User: The target is a helix-turn-helix protein from Alphaproteobacteria, and the starting design is a 94-residue minibinder. How does it sit?

Target: MIRSEHCRAARALLGWTQQELADQADLGLITVRNFEAGKTTPHKGTLRLLRETFERHGITFITEGGVGVMLTDTHASQP

Starting design: SLLHSKNWVMAMPQELPSGNYRISLYYPGGSVEGEVKEKKAADLLFAAGAAALISPEAGRRALRMLAAEDEEATEEEIEEARRELERLIELLSQ

Folding the sequences together gives this model.
């Protein structure tokens, strides 16, 4: 599951405000703000929406062996 | 330069035995690392450092935005993150 740290980093990579993320994920601004501030733990459905929204925009979350954030280069051609 | 690298990974802040926090960026061929004392500075730097992979300006803009959004961040924590961000930007510009 993504954490508040992941959300802030992914949003920063995309250059999005909290409002822009809320719009893209079809969530309320307060939901995003409280999650990022560590005030709430959204239910699994909300966390999945956030993750999927970021993944659609080229963000990959690394959970194996550690936790990280990676931006996939959208200009990359096939290997 | 490092800004053309395609497979950067920003690792979550790692608490060290000293009590400090390490921020690591991994790329093909190596890594760059930052270190800060305050957890809040580590959280800010993790996110702003990720944006700095796009460009120095993106990193600086992200730090300002994140710091303004964070009602609990102190001026000391923000400045610590800013100082370390500039060190990372310098490394990425080489």

Reply: The binder's first strand pairs with a target strand, with Met10 and Met12 making backbone hydrogen bonds to target Val69 and Val67. Its second helix covers a nonpolar patch including target Ala9, Ala12 and Leu13. From its third helix, Glu69 forms a salt bridge with target Arg11. All structures and outcomes here are computed and would need experiments to confirm them.

User: What does methionine in place of Ala50 do to the binder?

Reply: It is predicted to be tolerated, with no clear change. This second-helix position keeps target Leu13 and now reaches Val69, but the starting design remains the current lead.

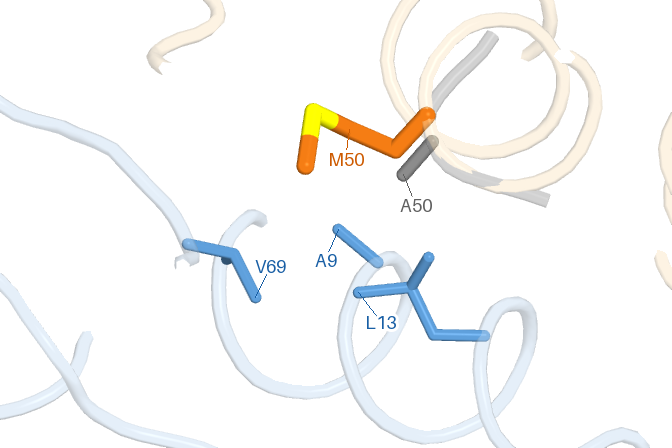
Methionine (orange) in place of binder Ala50 (gray), with target Ala9, Leu13 and Val69 in blue. These views use one predicted model apiece and draw its polar contacts as dashes; the text goes by what most predictions agree on, which may be fewer bonds.

User: And arginine in place of Ala62?

Reply: That is a large predicted loss. Ala62, on the third helix, only grazes target Ala12, and the arginine design cannot be placed reliably. There may be too little room for a long, charged side chain.

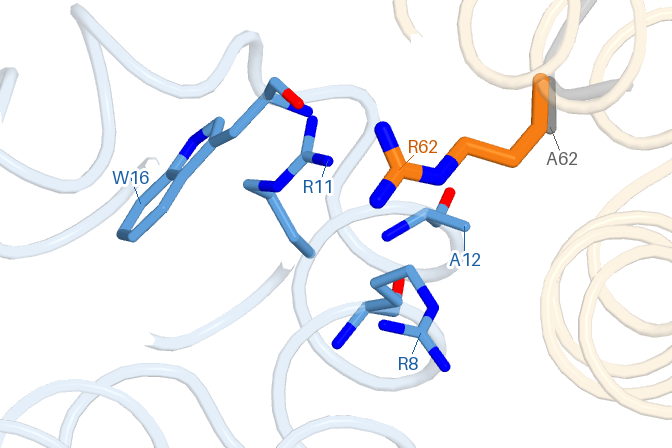
Arginine in place of binder Ala62, overlaid on the earlier pose, with target Arg8, Arg11, Ala12 and Trp16.

User: What about serine in place of Met10, with glutamate in place of Asp43?

Reply: Predicted binding is about the same. Serine keeps the strand's bond to target Val69, which uses only backbone atoms. On the second helix, glutamate adds a salt bridge to target Arg8 but stays near the target's negative Glu5.

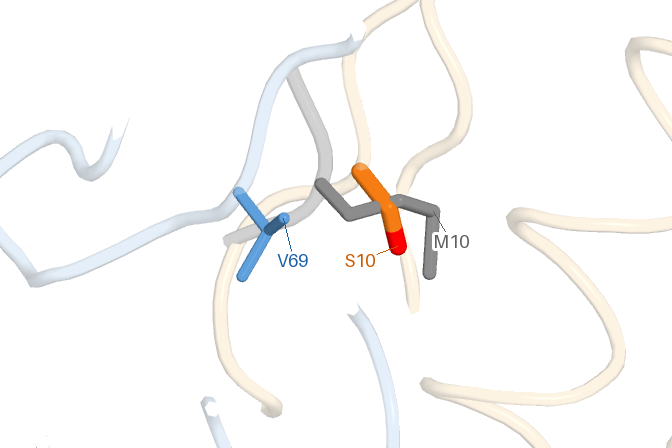
Serine in place of binder Met10, with target Val69.

User: Asparagine in place of Asp43?

Reply: It is expected neither to help nor to hurt. The neutral amide removes the like-charge pairing with target Glu5 and only brushes Glu5 and Arg8, suggesting that the repulsion costs little.

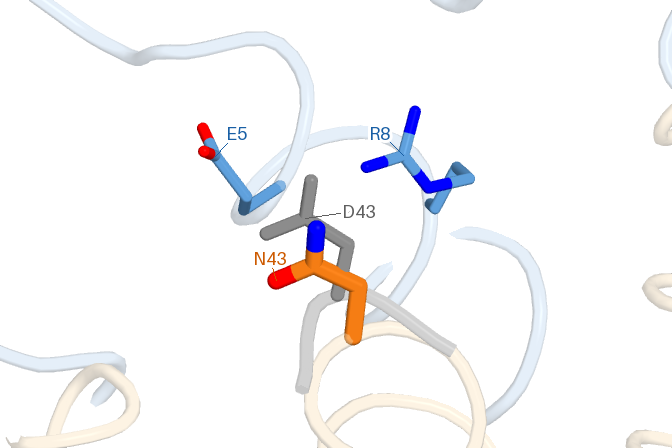
Asparagine in place of binder Asp43, with target Glu5 and Arg8.

User: How does arginine in place of Met65 fare?

Reply: It is predicted to boost binding, and this design becomes the current lead. On the third helix, methionine rests against target Thr17, while arginine lies along both Trp16 and Thr17. Covering more of that loop may outweigh sitting near the target's positive Arg11. Binder Ile54 also gains target Leu13, but does so in the tolerated designs too.

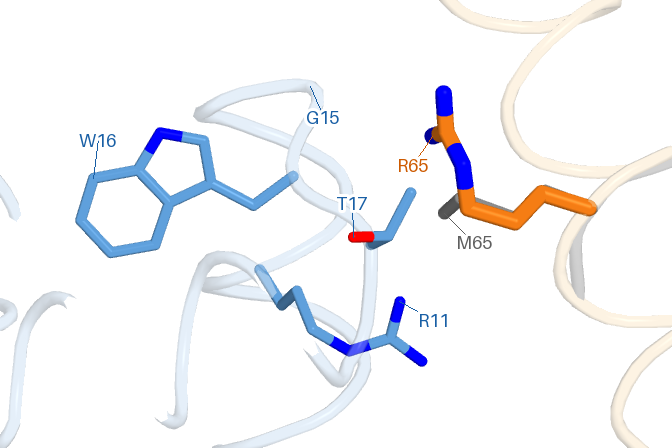
Arginine in place of binder Met65, with target Arg11, Trp16 and Thr17.

User: Aspartate in place of Glu69?

Reply: This substitution is predicted to be very damaging. Like glutamate, the shorter aspartate pairs with target Arg11, touches Gln18 and lies near Glu36. Binder Glu71 even gains a salt bridge to target Lys39, so the contacts do not explain the loss.

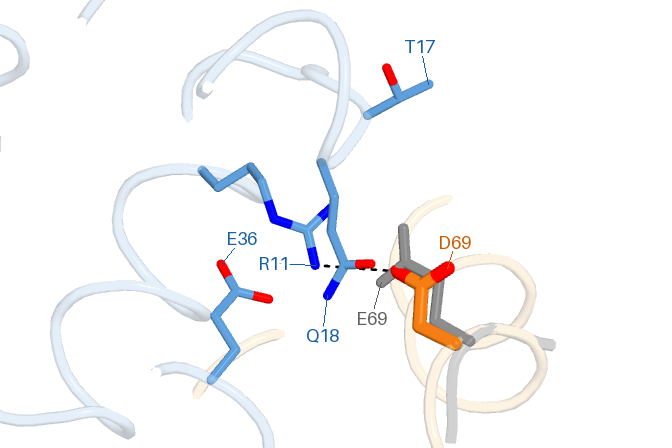
Aspartate in place of binder Glu69, with target Arg11, Gln18 and Glu36.

User: What happens with isoleucine in place of Phe46?

Reply: It is expected to hurt greatly. The ring reaches from the second helix to target Glu5, Ala9 and Val69, whereas isoleucine finds no lasting contact, and the strand's bonds to target Val67 and Val69 disappear. A shorter side chain that branches near the backbone probably fits this surface poorly.

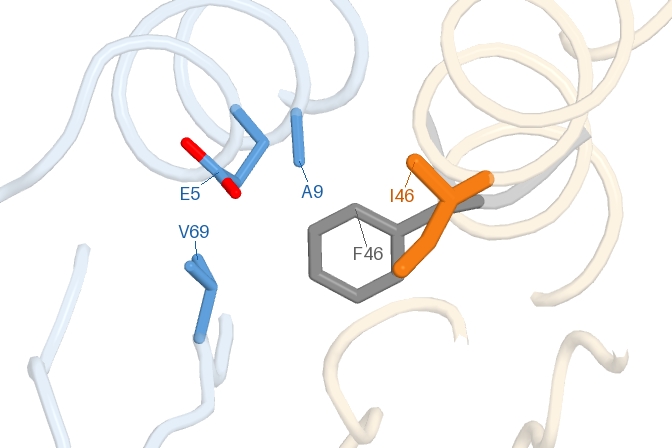
Isoleucine in place of binder Phe46, with target Glu5, Ala9 and Val69.

User: Phenylalanine in place of Ala50?

Reply: It is predicted to diminish binding. The ring keeps target Leu13 and adds Val69 and Met70, but binder Ile54 loses target Leu71. A rigid ring may crowd a space to which flexible methionine can adapt.

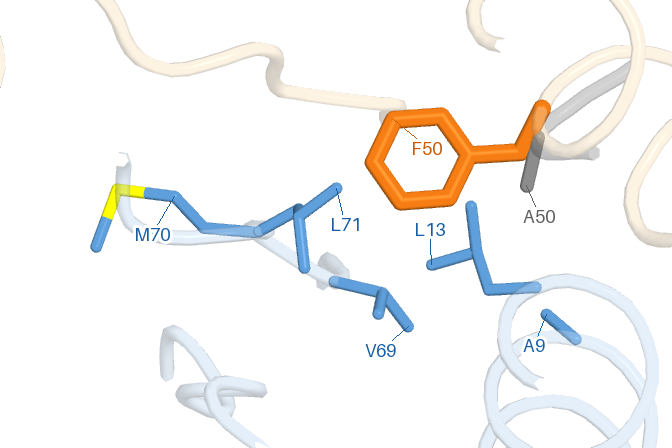
Phenylalanine in place of binder Ala50, with target Leu13, Val69, Met70 and Leu71.

User: How about histidine in place of Met10, plus leucine in place of Phe46?

Reply: Together they are predicted to be tolerated, leaving the current lead unchanged. The pose shifts: histidine trades the backbone bond to target Val69 for contact with Ile62, leucine retains only target Ala9, and binder Met12 loses target Val67. A ring at position 46 therefore seems dispensable in this pairing, though the contacts do not show why leucine fares better than isoleucine.

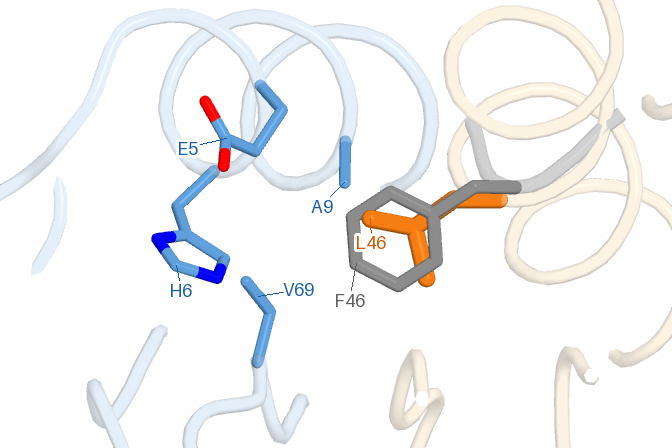
Leucine in place of binder Phe46, with target Glu5, Ala9 and Val69.

User: And methionine in place of Ala50, now alongside Arg65?

Reply: Again there is no clear predicted gain or loss. Methionine adds target Val69 to its Leu13 contact. Binder Asn7 and Val9 gain backbone bonds to target Asp73 and Leu71, while binder Met10 loses its own, so the changes may cancel. Alanine stays.

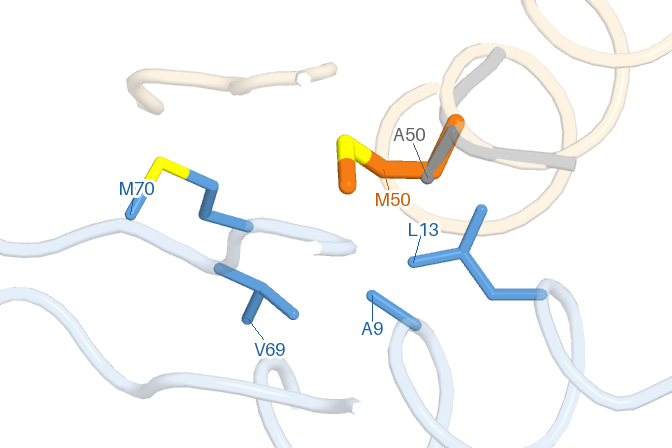
Methionine in place of binder Ala50, with target Leu13, Val69 and Met70.

User: Lysine in place of Gln14, with glutamate in place of Arg65?

Reply: The pair is predicted to diminish binding sharply. Strand position 14 has no stable contact either way, and glutamate gives up target Trp16 and Thr17. Losing that loop is a plausible cause, but neither substitution is isolated.

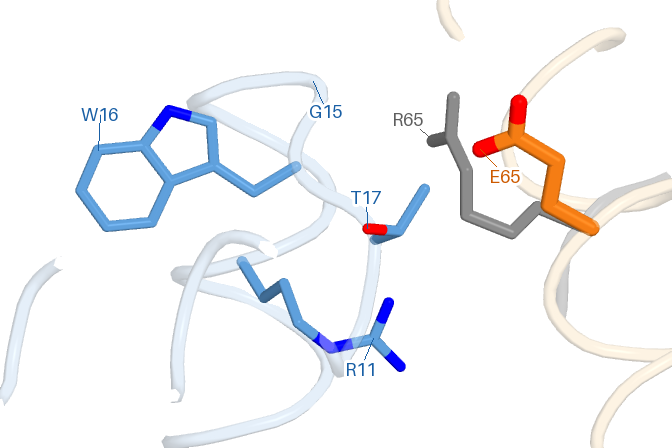
Glutamate in place of binder Arg65, with target Arg11, Trp16 and Thr17.

User: What of serine in place of Lys6 and phenylalanine in place of Glu69?

Reply: The predicted loss is large, and no dependable pose emerges. Lys6, on the first helix, only skims target Leu71, Thr72 and Asp73. Phenylalanine cannot reproduce glutamate's salt bridge to target Arg11, although either substitution could be responsible.

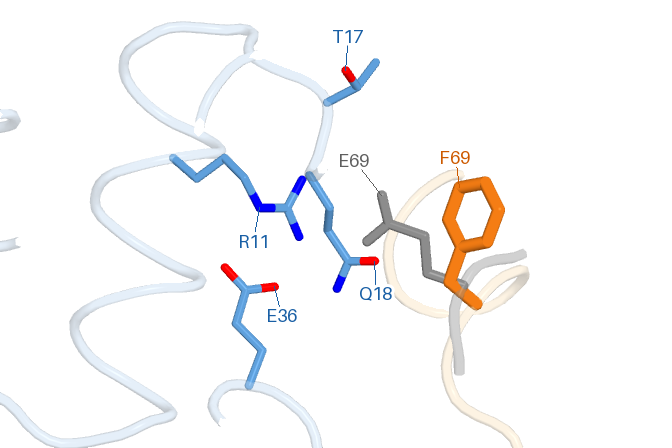
Phenylalanine in place of binder Glu69, with target Arg11, Gln18 and Glu36.

User: Leucine in place of Ala47, together with proline in place of Glu69?

Reply: They are expected to hurt badly, and the design's placement becomes uncertain. Ala47, on the second helix, sits against target Arg8 and Ala9, where leucine may be too bulky. Proline removes the charge facing target Arg11 and could distort the third helix. Their effects cannot be separated.

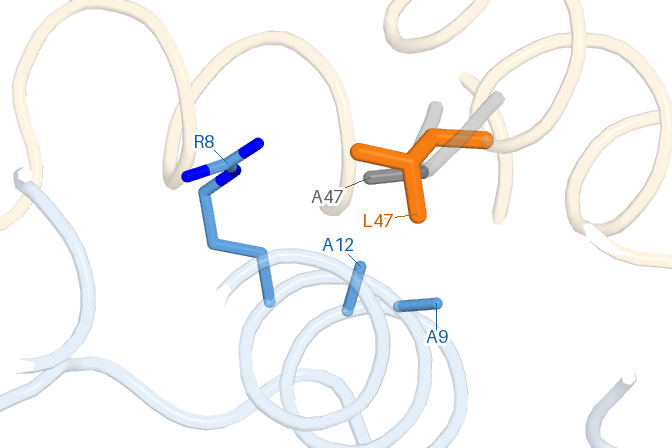
Leucine in place of binder Ala47, with target Arg8, Ala9 and Ala12.

User: Arginine in place of Met12, with alanine in place of Arg65?

Reply: This combination is predicted to be highly damaging. Binder Arg12 loses methionine's hold on target Val67 and lies near the target's positive Arg3, while alanine loses target Trp16 and Thr17. The pose shifts, and the backbone bond to target Val69 goes too. Both substitutions may contribute.

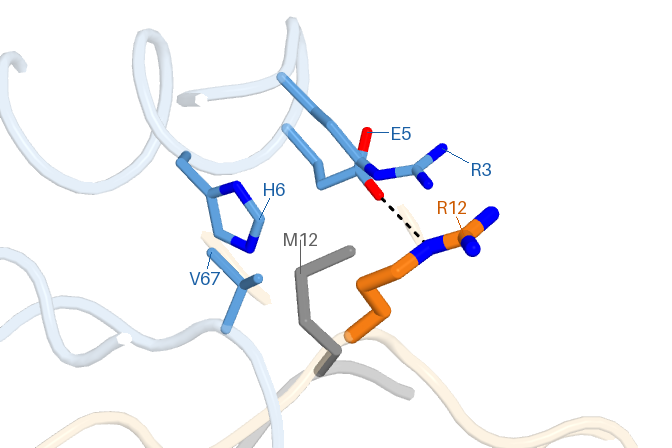
Arginine in place of binder Met12, with target Arg3, Glu5 and Val67.

User: Phenylalanine in place of Leu2, with methionine in place of Pro13?

Reply: This combination is predicted to be highly advantageous and becomes the current lead. Position 2, on the first helix, has no lasting contact before or after. Unlike proline, Met13 rests against target Glu5 and Val67 and bonds to the Val67 backbone, taking over binder Met12's role. The pose shifts, and binder Asn7 and Val9 gain backbone bonds to target Asp73 and Leu71. Proline lacks a backbone NH, so replacing it plausibly lets the strands pair in a new register, though the gain belongs to both substitutions together.

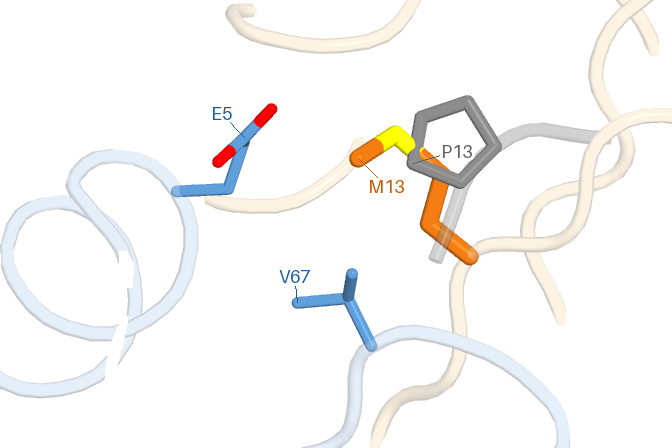
Methionine in place of binder Pro13, with target Glu5 and Val67.

User: Asparagine in place of His4?

Reply: It is predicted to be tolerated, without displacing the current lead. This first-helix position loses target Gln78, while binder Trp8 picks up target Met70, so the histidine contact appears dispensable.

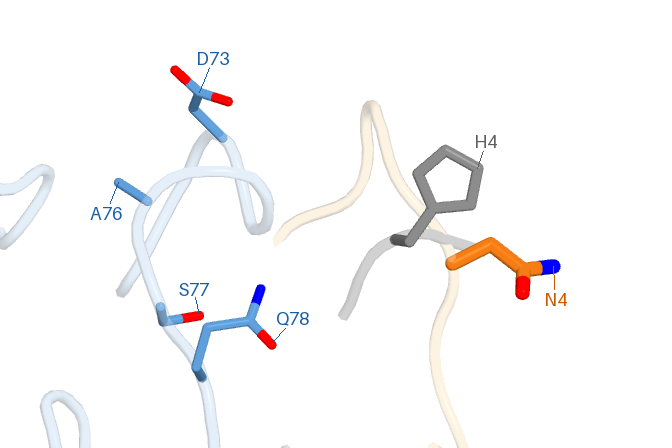
Asparagine in place of binder His4, with target Asp73, Ala76 and Gln78.

User: Which design is best overall?

Reply: It is the one with phenylalanine in place of Leu2, methionine in place of Pro13 and arginine in place of Met65. It shows a large predicted gain over the start, and its interface is modelled with confidence.

Final design: SFLHSKNWVMAMMQELPSGNYRISLYYPGGSVEGEVKEKKAADLLFAAGAAALISPEAGRRALRRLAAEDEEATEEEIEEARRELERLIELLSQ

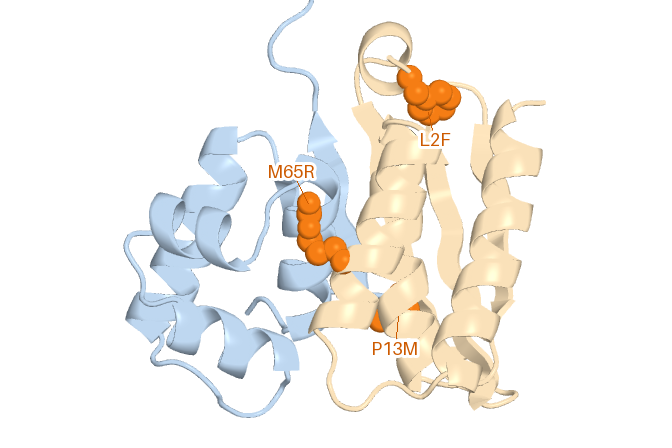
The whole final complex, with the target pale blue, the binder pale orange and side chains that differ from the start as orange spheres.

User: What does this target want from a binder?

Reply: The predictions favor a binder backbone that pairs along target Val67, Val69, Leu71 and Asp73, with nonpolar side chains, here binder Met10, Met12 and Met13, covering target Ile62, Val67 and Met70. Proline in that strand is probably best avoided.

On the second helix, they favor Phe46 against target Ala9 and Val69, with small residues at 47, 50 and 51 facing the target helix. Position 50 accepts methionine but suffers with phenylalanine. At 46, isoleucine is strongly disfavored, while leucine is tolerated alongside histidine at 10.

On the third helix, they favor Arg65 along target Trp16 and Thr17, and Glu69 opposite target Arg11, where even aspartate is a poor replacement. Arginine at binder position 62 is also one to avoid. Extra contacts alone do not reliably bring a predicted gain.